# Editing a minibinder against an Entotheonella McjB domain protein

The target is the microcin J25-processing protein McjB C-terminal domain-containing protein from Entotheonella.

Target sequence: MMSKRQQLLHFWQHPWADQWLFVQAYFGLGLAWVVIHTLPFRWIAARLGECMGHSPDTISPEQARVARRVSWAVRRASGLTPWPSVCLPQAITAKALLRRHRITSTLYLGAAFNESKALMAHVWLRCGPLYVTGGPGHQRYGVVASFAEKE

Starting binder: MSDEEDERLIRRYARRIEDFFGLSPEEAARIVEALRRVMGEENFRRFVRENANPPAADNPTAFFGPGIFAQ

This is the structural model for those sequences.
């Protein structure tokens, strides 16, 4: 129904908090992209939390509302960035935003072996029962690592 | 003998995981075990042999092979 131009016009009608969250996600994706390409990955991994950690399976209704807004902001921003905002930058950005709201999450690194015997990987982020980023199709990947904040 | 060489390469691969993620040997071993589970023993050993001499890089592509995170 709505064109992309109509969608942009409706952005200005969103509450200030959502507009600010979108801006944070947009530039957060850019920062994540730069960090991934310029720093040793161990520095990034150290800030993701404890290896093989597990954040709670349930969250409060308030936390769920924040997580859904973060998911929306990162997903919408990733479609508008001029740089590639793939699964890893998305998960890193979303996790950082949730942490700023004092909400723990688990970043999963999964792997799968395709028919051509090439190793494929995917990254997704879970907050309670919600898949904040990378949710669609994640079941095709076996979990090889996870990173979660200590509660 | 062939199994002994494979085990040496697997230990070297585990050390690369330690360095790449900044993990303890125990944590890296758990990741290696998970990769073996995902790929199966035969495919995992082939993968390790094919990736015995990786390019010097500290990005995910160098670690998991081409195409990963490229999307």
């Amino acid at each position: 129904m709505m064109s992309k131009r109509q969608q942009l016009l409706h952005f200005w009608q969103h509450p200030w908090a959502d507009q600010w969250l979108f801006v944070q996600a947009y530039f957060g994706l850019g920062l994540a992209w730069v960090v991934i390409h310029t720093l040793p990955f161990r520095w990034i991994a150290a800030r993701l939390g404890e290896c093989m950690g597990h954040s709670p399976d349930t969250i409060s209704p308030e936390q769920a509302r924040v997580a859904r807004r973060v998911s929306w902001a990162v997903r919408r921003a990733s479609g508008l960035t001029p740089w590639p905002s793939v699964c890893l930058p998305q998960a890193i950005t979303a996790k950082a935003l949730l942490r700023r709201h004092r909400i723990t999450s688990t970043l999963y690194l999964g792997a799968a072996f395709n028919e051509s015997k090439a190793l494929m990987a995917h990254v997704w982020l879970r907050c309670g029962p919600l898949y904040v980023t990378g949710g669609p199709g994640h079941q095709r990947y076996g979990v090889v690592a996870s990173f979660a904040e200590k509660e | 003998m062939s199994d002994e060489e494979d085990e040496r390469l697997i230990r070297r691969y585990a050390r690369r995981i330690e360095d790449f993620f900044g993990l303890s040997p125990e944590e890296a071993a758990r990741i290696v075990e998970a990769l073996r589970r995902v790929m199966g023993e035969e495919n995992f050993r082939r993968f390790v042999r094919e990736n015995a001499n990786p390019p010097a890089a500290d990005n995910p592509t160098a670690f998991f092979g081409p195409g990963i995170f490229a999307q």

Every structure and every effect on binding described here comes from computation rather than experiment.

## 1. Asp19Val/Phe20Val/Pro66Met

In the starting binder, the initial reference, Asp19 grazes target Arg42, Phe20 rests on target Phe41, and Pro66 has no steady partner. Is the Asp19Val/Phe20Val/Pro66Met variant likely to gain or lose affinity?

It is likely to lose affinity. Val19 still grazes Arg42, and Met66 reaches target Leu119 and Ala121. Val20 keeps a backbone hydrogen bond to Arg42 but loses Phe41, suggesting that valine is too short to replace the ring.

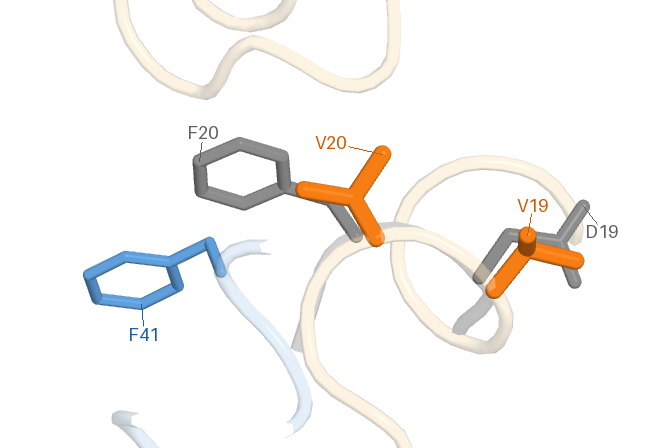
Phe20Val and Asp19Val near target Phe41, with old side chains gray, new ones orange and target residues blue. Here and below, any dashes link polar atoms that lie close in one sampled model; some don't hold up in repeat predictions, and the text doesn't count them.

## 2. Asp19Tyr/Gly22Glu/Val38His

Binder Asp19 and Gly22 only brush target Arg42, while Val38 sits against target Ala111, Ala112 and Gly142. Would Asp19Tyr/Gly22Glu/Val38His compromise the binder's hold?

Yes, probably severely, and the variant cannot be placed reliably on the target. A polar ring may fit poorly where valine meets such small residues, though the other edits could contribute.

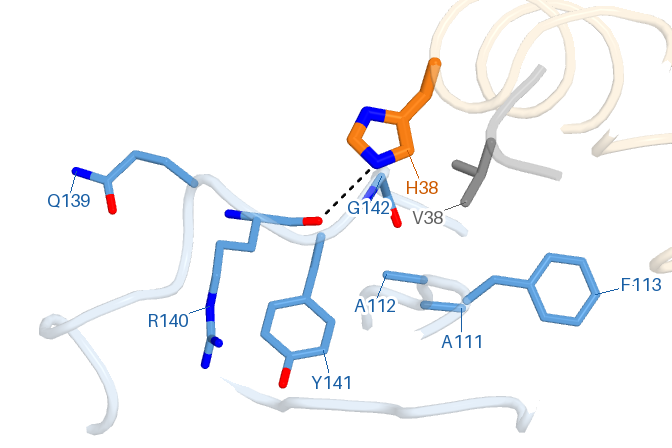
Val38His beside target Ala111, Ala112 and Gly142.

## 3. Leu23Lys/Ile31Val/Ala34His

Binder Leu23 touches target Cys51, while Ile31 and Ala34, in helix 2, meet target strand residues Ala145 and Val144. Does Leu23Lys/Ile31Val/Ala34His compromise recognition?

Yes, predicted recognition suffers greatly, and no dependable binding arrangement emerges. Adding charge, trimming a side chain and enlarging another could each disturb these nonpolar contacts.

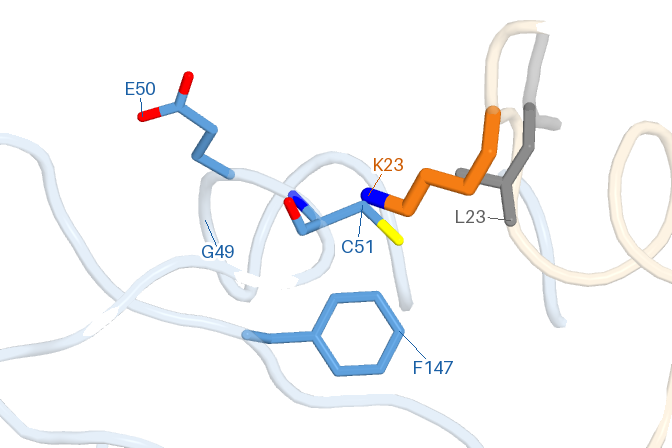
Leu23Lys near target Glu50, Cys51 and Phe147.

## 4. Phe47Tyr/Ala70Arg

Binder Phe47 lies against target Leu119, and Ala70, near the C-terminus, has no lasting contact. Is Phe47Tyr/Ala70Arg predicted to gain or lose affinity?

It is predicted to gain affinity, and this variant becomes the reference. Tyr47 keeps Leu119. Arg70 forms a backbone hydrogen bond with target Ala121, lies against His122 and Tyr141, and hydrogen-bonds to the backbone of Pro136. Its long, polar-tipped side chain plausibly anchors the tail. Other contacts shift too, with binder Asp58 gaining a backbone hydrogen bond to target Phe41.

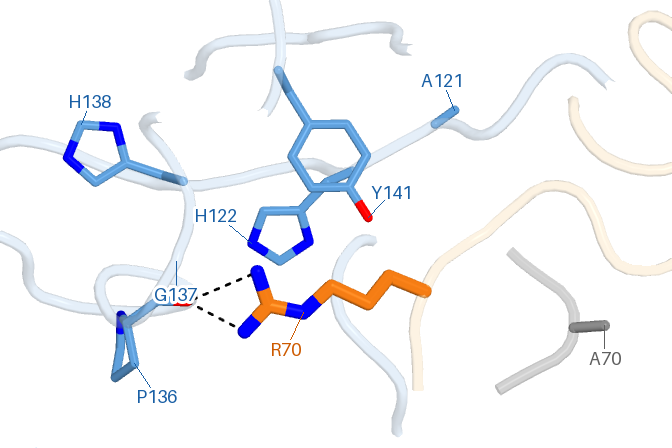
Ala70Arg among target Ala121, His122, Pro136 and Tyr141, with the old binder laid onto the new pose.

## 5. Arg30His/Val38Ala/Arg46Ile

Binder Arg30 leans on target Met52, Val38 on target Ala111 and Gly142, and Arg46 sits near the similarly positive target Lys117. Would Arg30His/Val38Ala/Arg46Ile loosen the hold?

Yes, it probably would. His30 retains Met52 and Ile46 has no steady partner, but Ala38 only skims Ala111. Lost packing at 38 may outweigh any relief from charge repulsion.

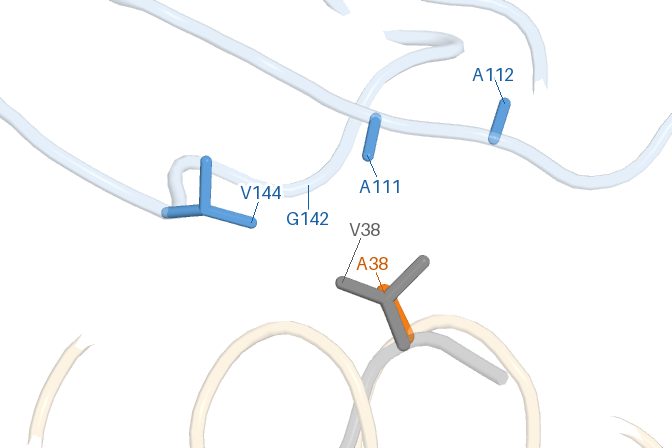
Val38Ala opposite target Ala111, Ala112, Gly142 and Val144.

## 6. Phe21Asn/Tyr47Phe

Binder Phe21 nestles among target Phe41, Leu109 and Phe147, and Tyr47 touches target Leu119. Does Phe21Asn/Tyr47Phe impair recognition?

Yes, the predicted damage is large, and the binder's placement becomes uncertain. Since the starting design accommodates Phe47, the likelier cause is Asn21, a small polar residue facing a hydrophobic cluster.

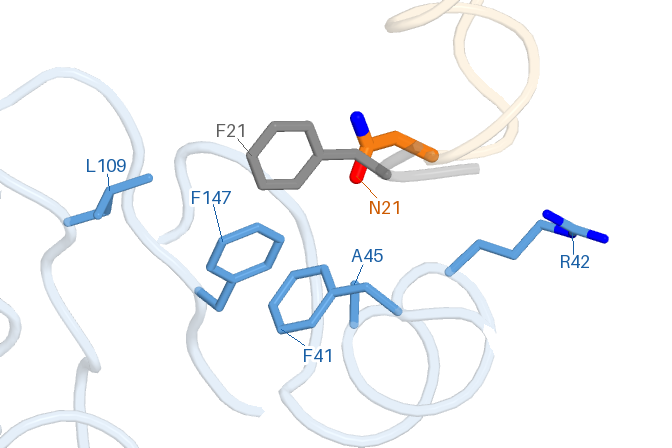
Phe21Asn near target Phe41, Leu109 and Phe147, with the variant laid onto the earlier design's pose.

## 7. Asp19Glu/Phe20His/Asn43Leu

Binder Asp19 skims target Arg42, Phe20 covers target Phe41, and Asn43 meets target Phe113. Is Asp19Glu/Phe20His/Asn43Leu expected to gain or lose affinity?

It is expected to lose a great deal, and no trustworthy complex is modelled. Histidine may be too polar a partner for Phe41, but the edits cannot be separated.

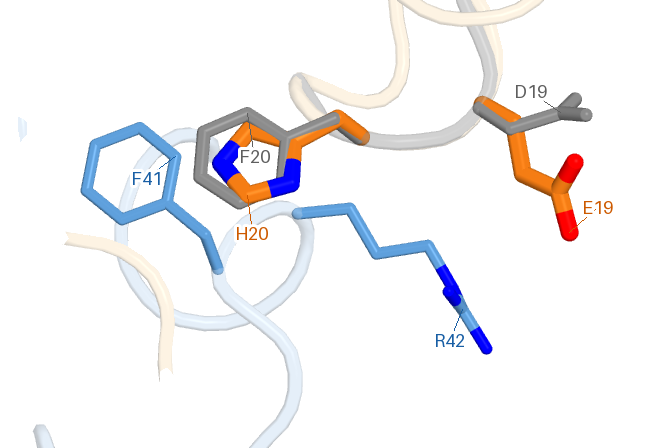
Phe20His and Asp19Glu beside target Phe41 and Arg42.

## 8. Glu27Lys/Ala56Pro

Binder Glu27 rests on target Cys51, while Ala56 lies in a loop without steady target contact. Would Glu27Lys/Ala56Pro weaken the hold?

That is unlikely; the hold probably tightens, and both edits enter the reference. Lys27 forms a salt bridge with target Glu50 and hydrogen-bonds to the Cys51 backbone, so a positive charge appears to suit this loop. Pro56 makes no steady contact, though it might stiffen the binder's own loop.

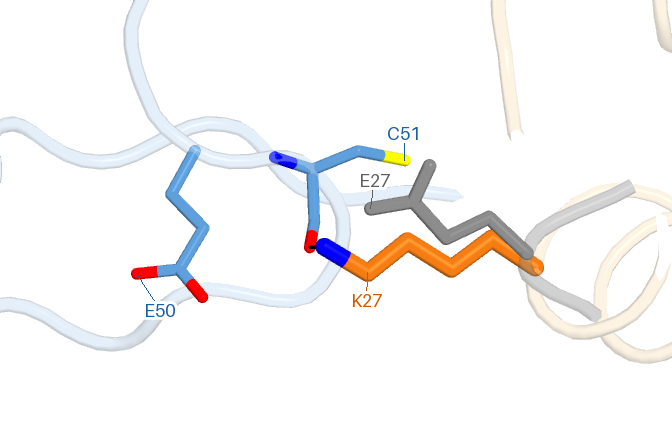
Glu27Lys with target Glu50 and Cys51.

## 9. Phe20Lys/Phe21Trp/Arg37Leu

Binder Phe20 and Phe21 share target Phe41, Phe21 also meets target Leu109 and Phe147, and Arg37 has no regular partner. Does Phe20Lys/Phe21Trp/Arg37Leu compromise recognition?

Yes, recognition is predicted to decline. Trp21 keeps the same partners and Leu37 finds none. Lys20 holds its backbone bond to target Arg42 but gives up Phe41, and binder Asp58 loses its bond to Phe41 too. Poorer coverage of that ring is a plausible cause.

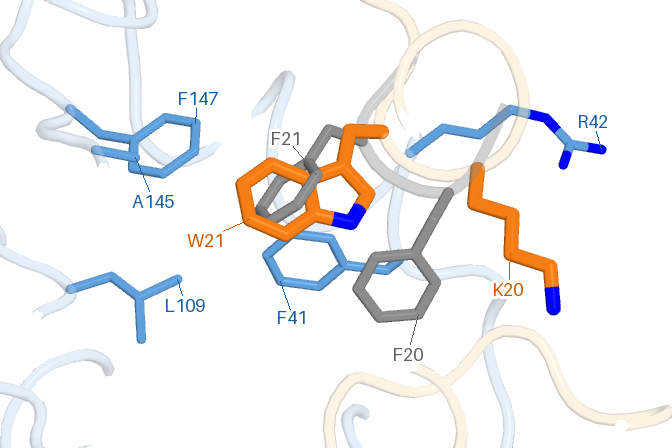
Phe21Trp and Phe20Lys around target Phe41, Arg42, Leu109 and Phe147.

## 10. Phe20Tyr/Arg70Asp

Binder Phe20 contacts target Phe41 and Arg42, and Arg70 engages target Ala121, His122, Pro136 and Tyr141. Is Phe20Tyr/Arg70Asp likely to gain or lose affinity?

A loss is likely. Tyr20 preserves the phenylalanine's contacts, whereas Asp70 holds on to nothing. This points to the short, acidic side chain failing to anchor the tail.

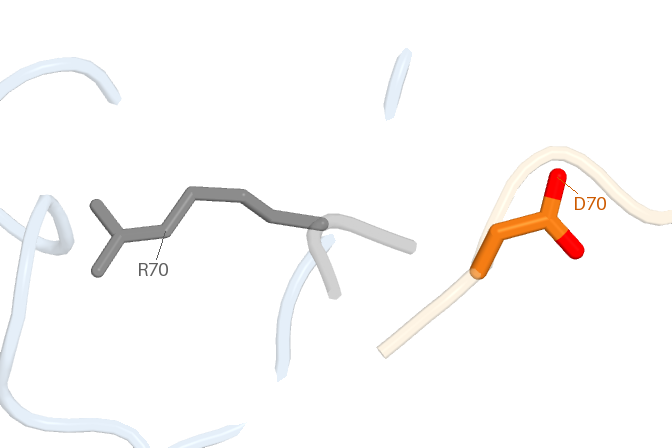
Arg70Asp, with the old binder laid onto the new pose and no target residue close enough to draw.

## 11. Leu23Tyr/Arg70Phe

Binder Leu23 meets target Cys51, and Arg70 reaches from target Ala121 to Pro136 and Tyr141. Would Leu23Tyr/Arg70Phe compromise the hold?

Yes, the predicted weakening is large. Tyr23 keeps Cys51, while Phe70 settles on target Cys87 and Ala121 without arginine's hydrogen bonds. Binder Phe20 also loses target Phe41, and Phe21 loses target Leu109. The bulkier Tyr23 may displace these neighbors just as the tail loses its anchor.

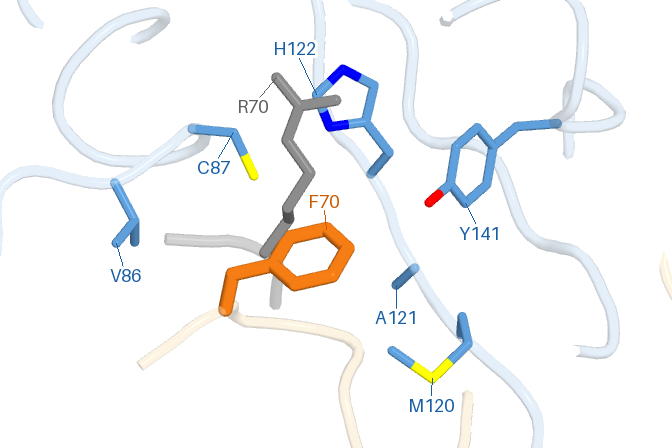
Arg70Phe near target Cys87, Ala121, His122 and Tyr141, with the old binder laid onto the new pose.

## 12. Val38Thr/Asp58Val/Arg70Ser

Binder Val38 touches target Ala111, Ala112 and Gly142. Asp58 lies on target Pro40 and bonds to the Phe41 backbone, and Arg70 rests on target His122 and Tyr141. Does Val38Thr/Asp58Val/Arg70Ser harm recognition?

Yes, predicted recognition falls. Thr38 retains only Ala111, Val58 merely brushes target Ile36, Leu39 and Phe41, and Ser70 grazes target Val86. Contact thins at every edited site, so each may contribute.

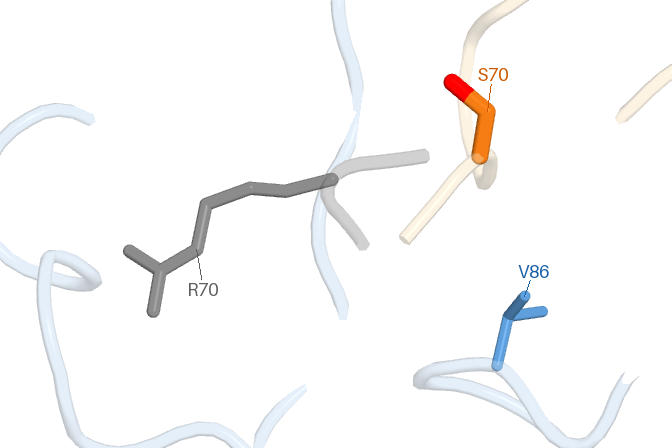
Arg70Ser near target Val86, with the old binder laid onto the new pose.

## 13. Phe20Lys/Leu23Glu/Val38Met

Binder Phe20, Leu23 and Val38 rest on target Phe41, Cys51 and the Ala111 patch, respectively. Is affinity likely to rise or fall with Phe20Lys/Leu23Glu/Val38Met?

It likely falls steeply, and the binding geometry is left unresolved. Charges replace hydrophobic side chains at 20 and 23, and methionine may be too long for valine's place.

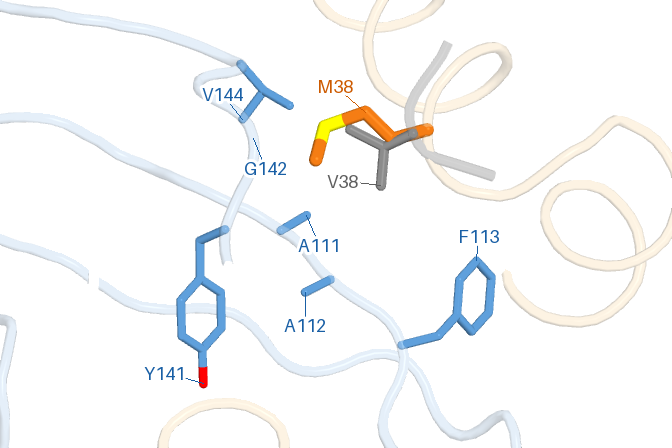
Val38Met facing target Ala111, Ala112 and Gly142.

## 14. Gly22Asp/Leu23Lys/Leu35Phe

Binder Gly22 brushes target Arg42, Leu23 touches target Cys51, and Leu35 spans target Leu119 and Val144. Would Gly22Asp/Leu23Lys/Leu35Phe undermine the hold?

Yes, probably by a wide margin. Asp22 takes over Cys51, while Lys23 ends up near the positive Arg42. Phe35 keeps Val144 but trades Leu119 for target Ala111. Repulsion and the loss of a flexible glycine may both disturb the loop.

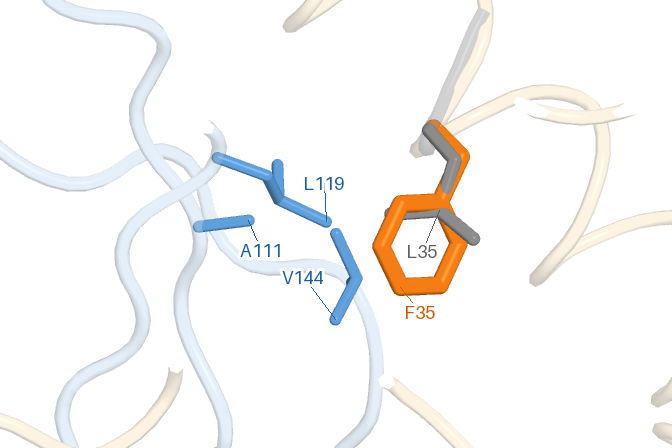
Leu35Phe among target Ala111, Leu119 and Val144.

## 15. Ala34Glu/Ile68Leu

Binder Ala34 meets target Val144. Ile68 lies along target Leu119, Met120 and Ala121, with a backbone hydrogen bond to Ala121. Does Ala34Glu/Ile68Leu compromise recognition?

Yes, according to the prediction. Glu34 still touches Val144, now placing a charge by a nonpolar residue. Leu68 keeps only its packing on Ala121, and both it and Arg70 lose their backbone bonds there. Beta-branched isoleucine may better support an extended tail along this strand.

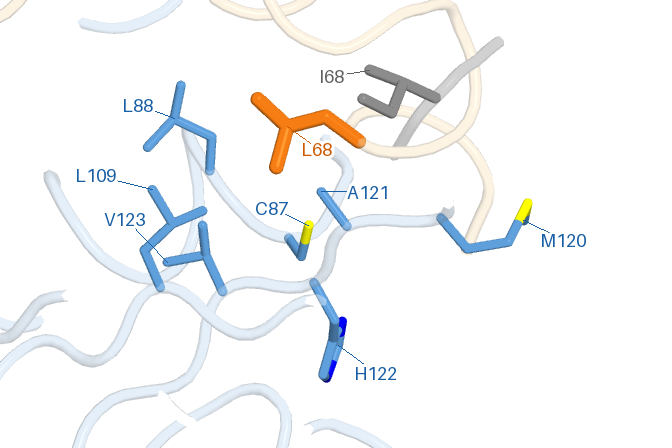
Ile68Leu beside target Met120, Ala121 and His122.

## 16. Asp19Phe/Arg46Glu/Pro54Leu

Binder Asp19 skims target Arg42, Arg46 sits near target Lys117, and Pro54 has no steady contact. Is Asp19Phe/Arg46Glu/Pro54Leu likely to gain or lose affinity?

It is likely to gain, and becomes the reference. Phe19 lies against Arg42, which also forms a salt bridge with binder Asp58. Glu46 and Leu54 have no steady partners, but the like-charge pairing with Lys117 is gone. Better contact with Arg42 and less repulsion may both help, although variants with Tyr19 or Ile46 fare poorly alongside other edits.

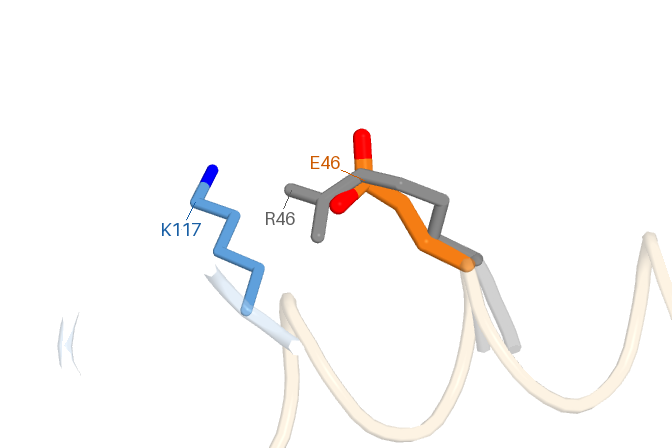
Arg46Glu near target Lys117.

## What the target wants

Variant 16 is the best design overall, with a confidently modelled interface and far better predicted binding than the start. It carries Asp19Phe/Glu27Lys/Arg46Glu/Phe47Tyr/Pro54Leu/Ala56Pro/Ala70Arg.

Final binder: MSDEEDERLIRRYARRIEFFFGLSPEKAARIVEALRRVMGEENFREYVRENANLPPADNPTAFFGPGIFRQ

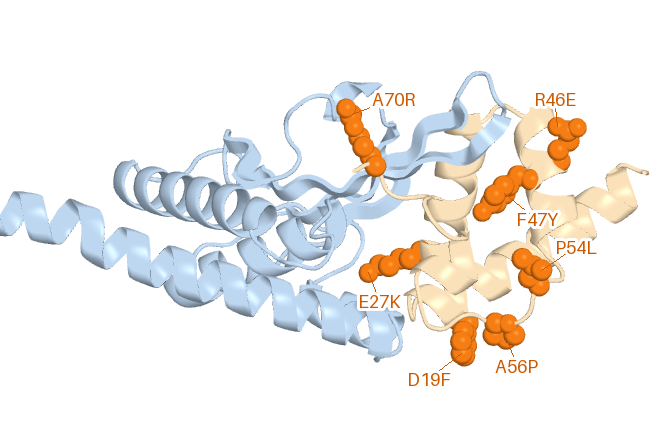
The whole final complex, with the target pale blue, the binder pale orange and side chains that differ from the start as orange spheres.

Because edits always come in groups, preferences at single positions remain inferences. The predictions favor aromatic rings at binder positions 20 and 21 against target Phe41, Leu109 and Phe147, with leucine at 23 on target Cys51. Along the target's strands they favor nonpolar Ile31, Ala34, Leu35 and Val38, with Tyr47 on target Leu119 and Ile68 beside target Ala121.

Around this core, they favor Lys27 for target Glu50, Phe19 and Asp58 for target Arg42, and Arg70 for target His122, Tyr141 and the Pro136 backbone, even though it sits near target Arg140.

They disfavor small or strongly polar residues at 20 and 21, charge or extra bulk at 23 and 34, and every replacement tried for Val38, Ile68 and Arg70. More tentatively, they favor keeping positive charge away from target Lys117.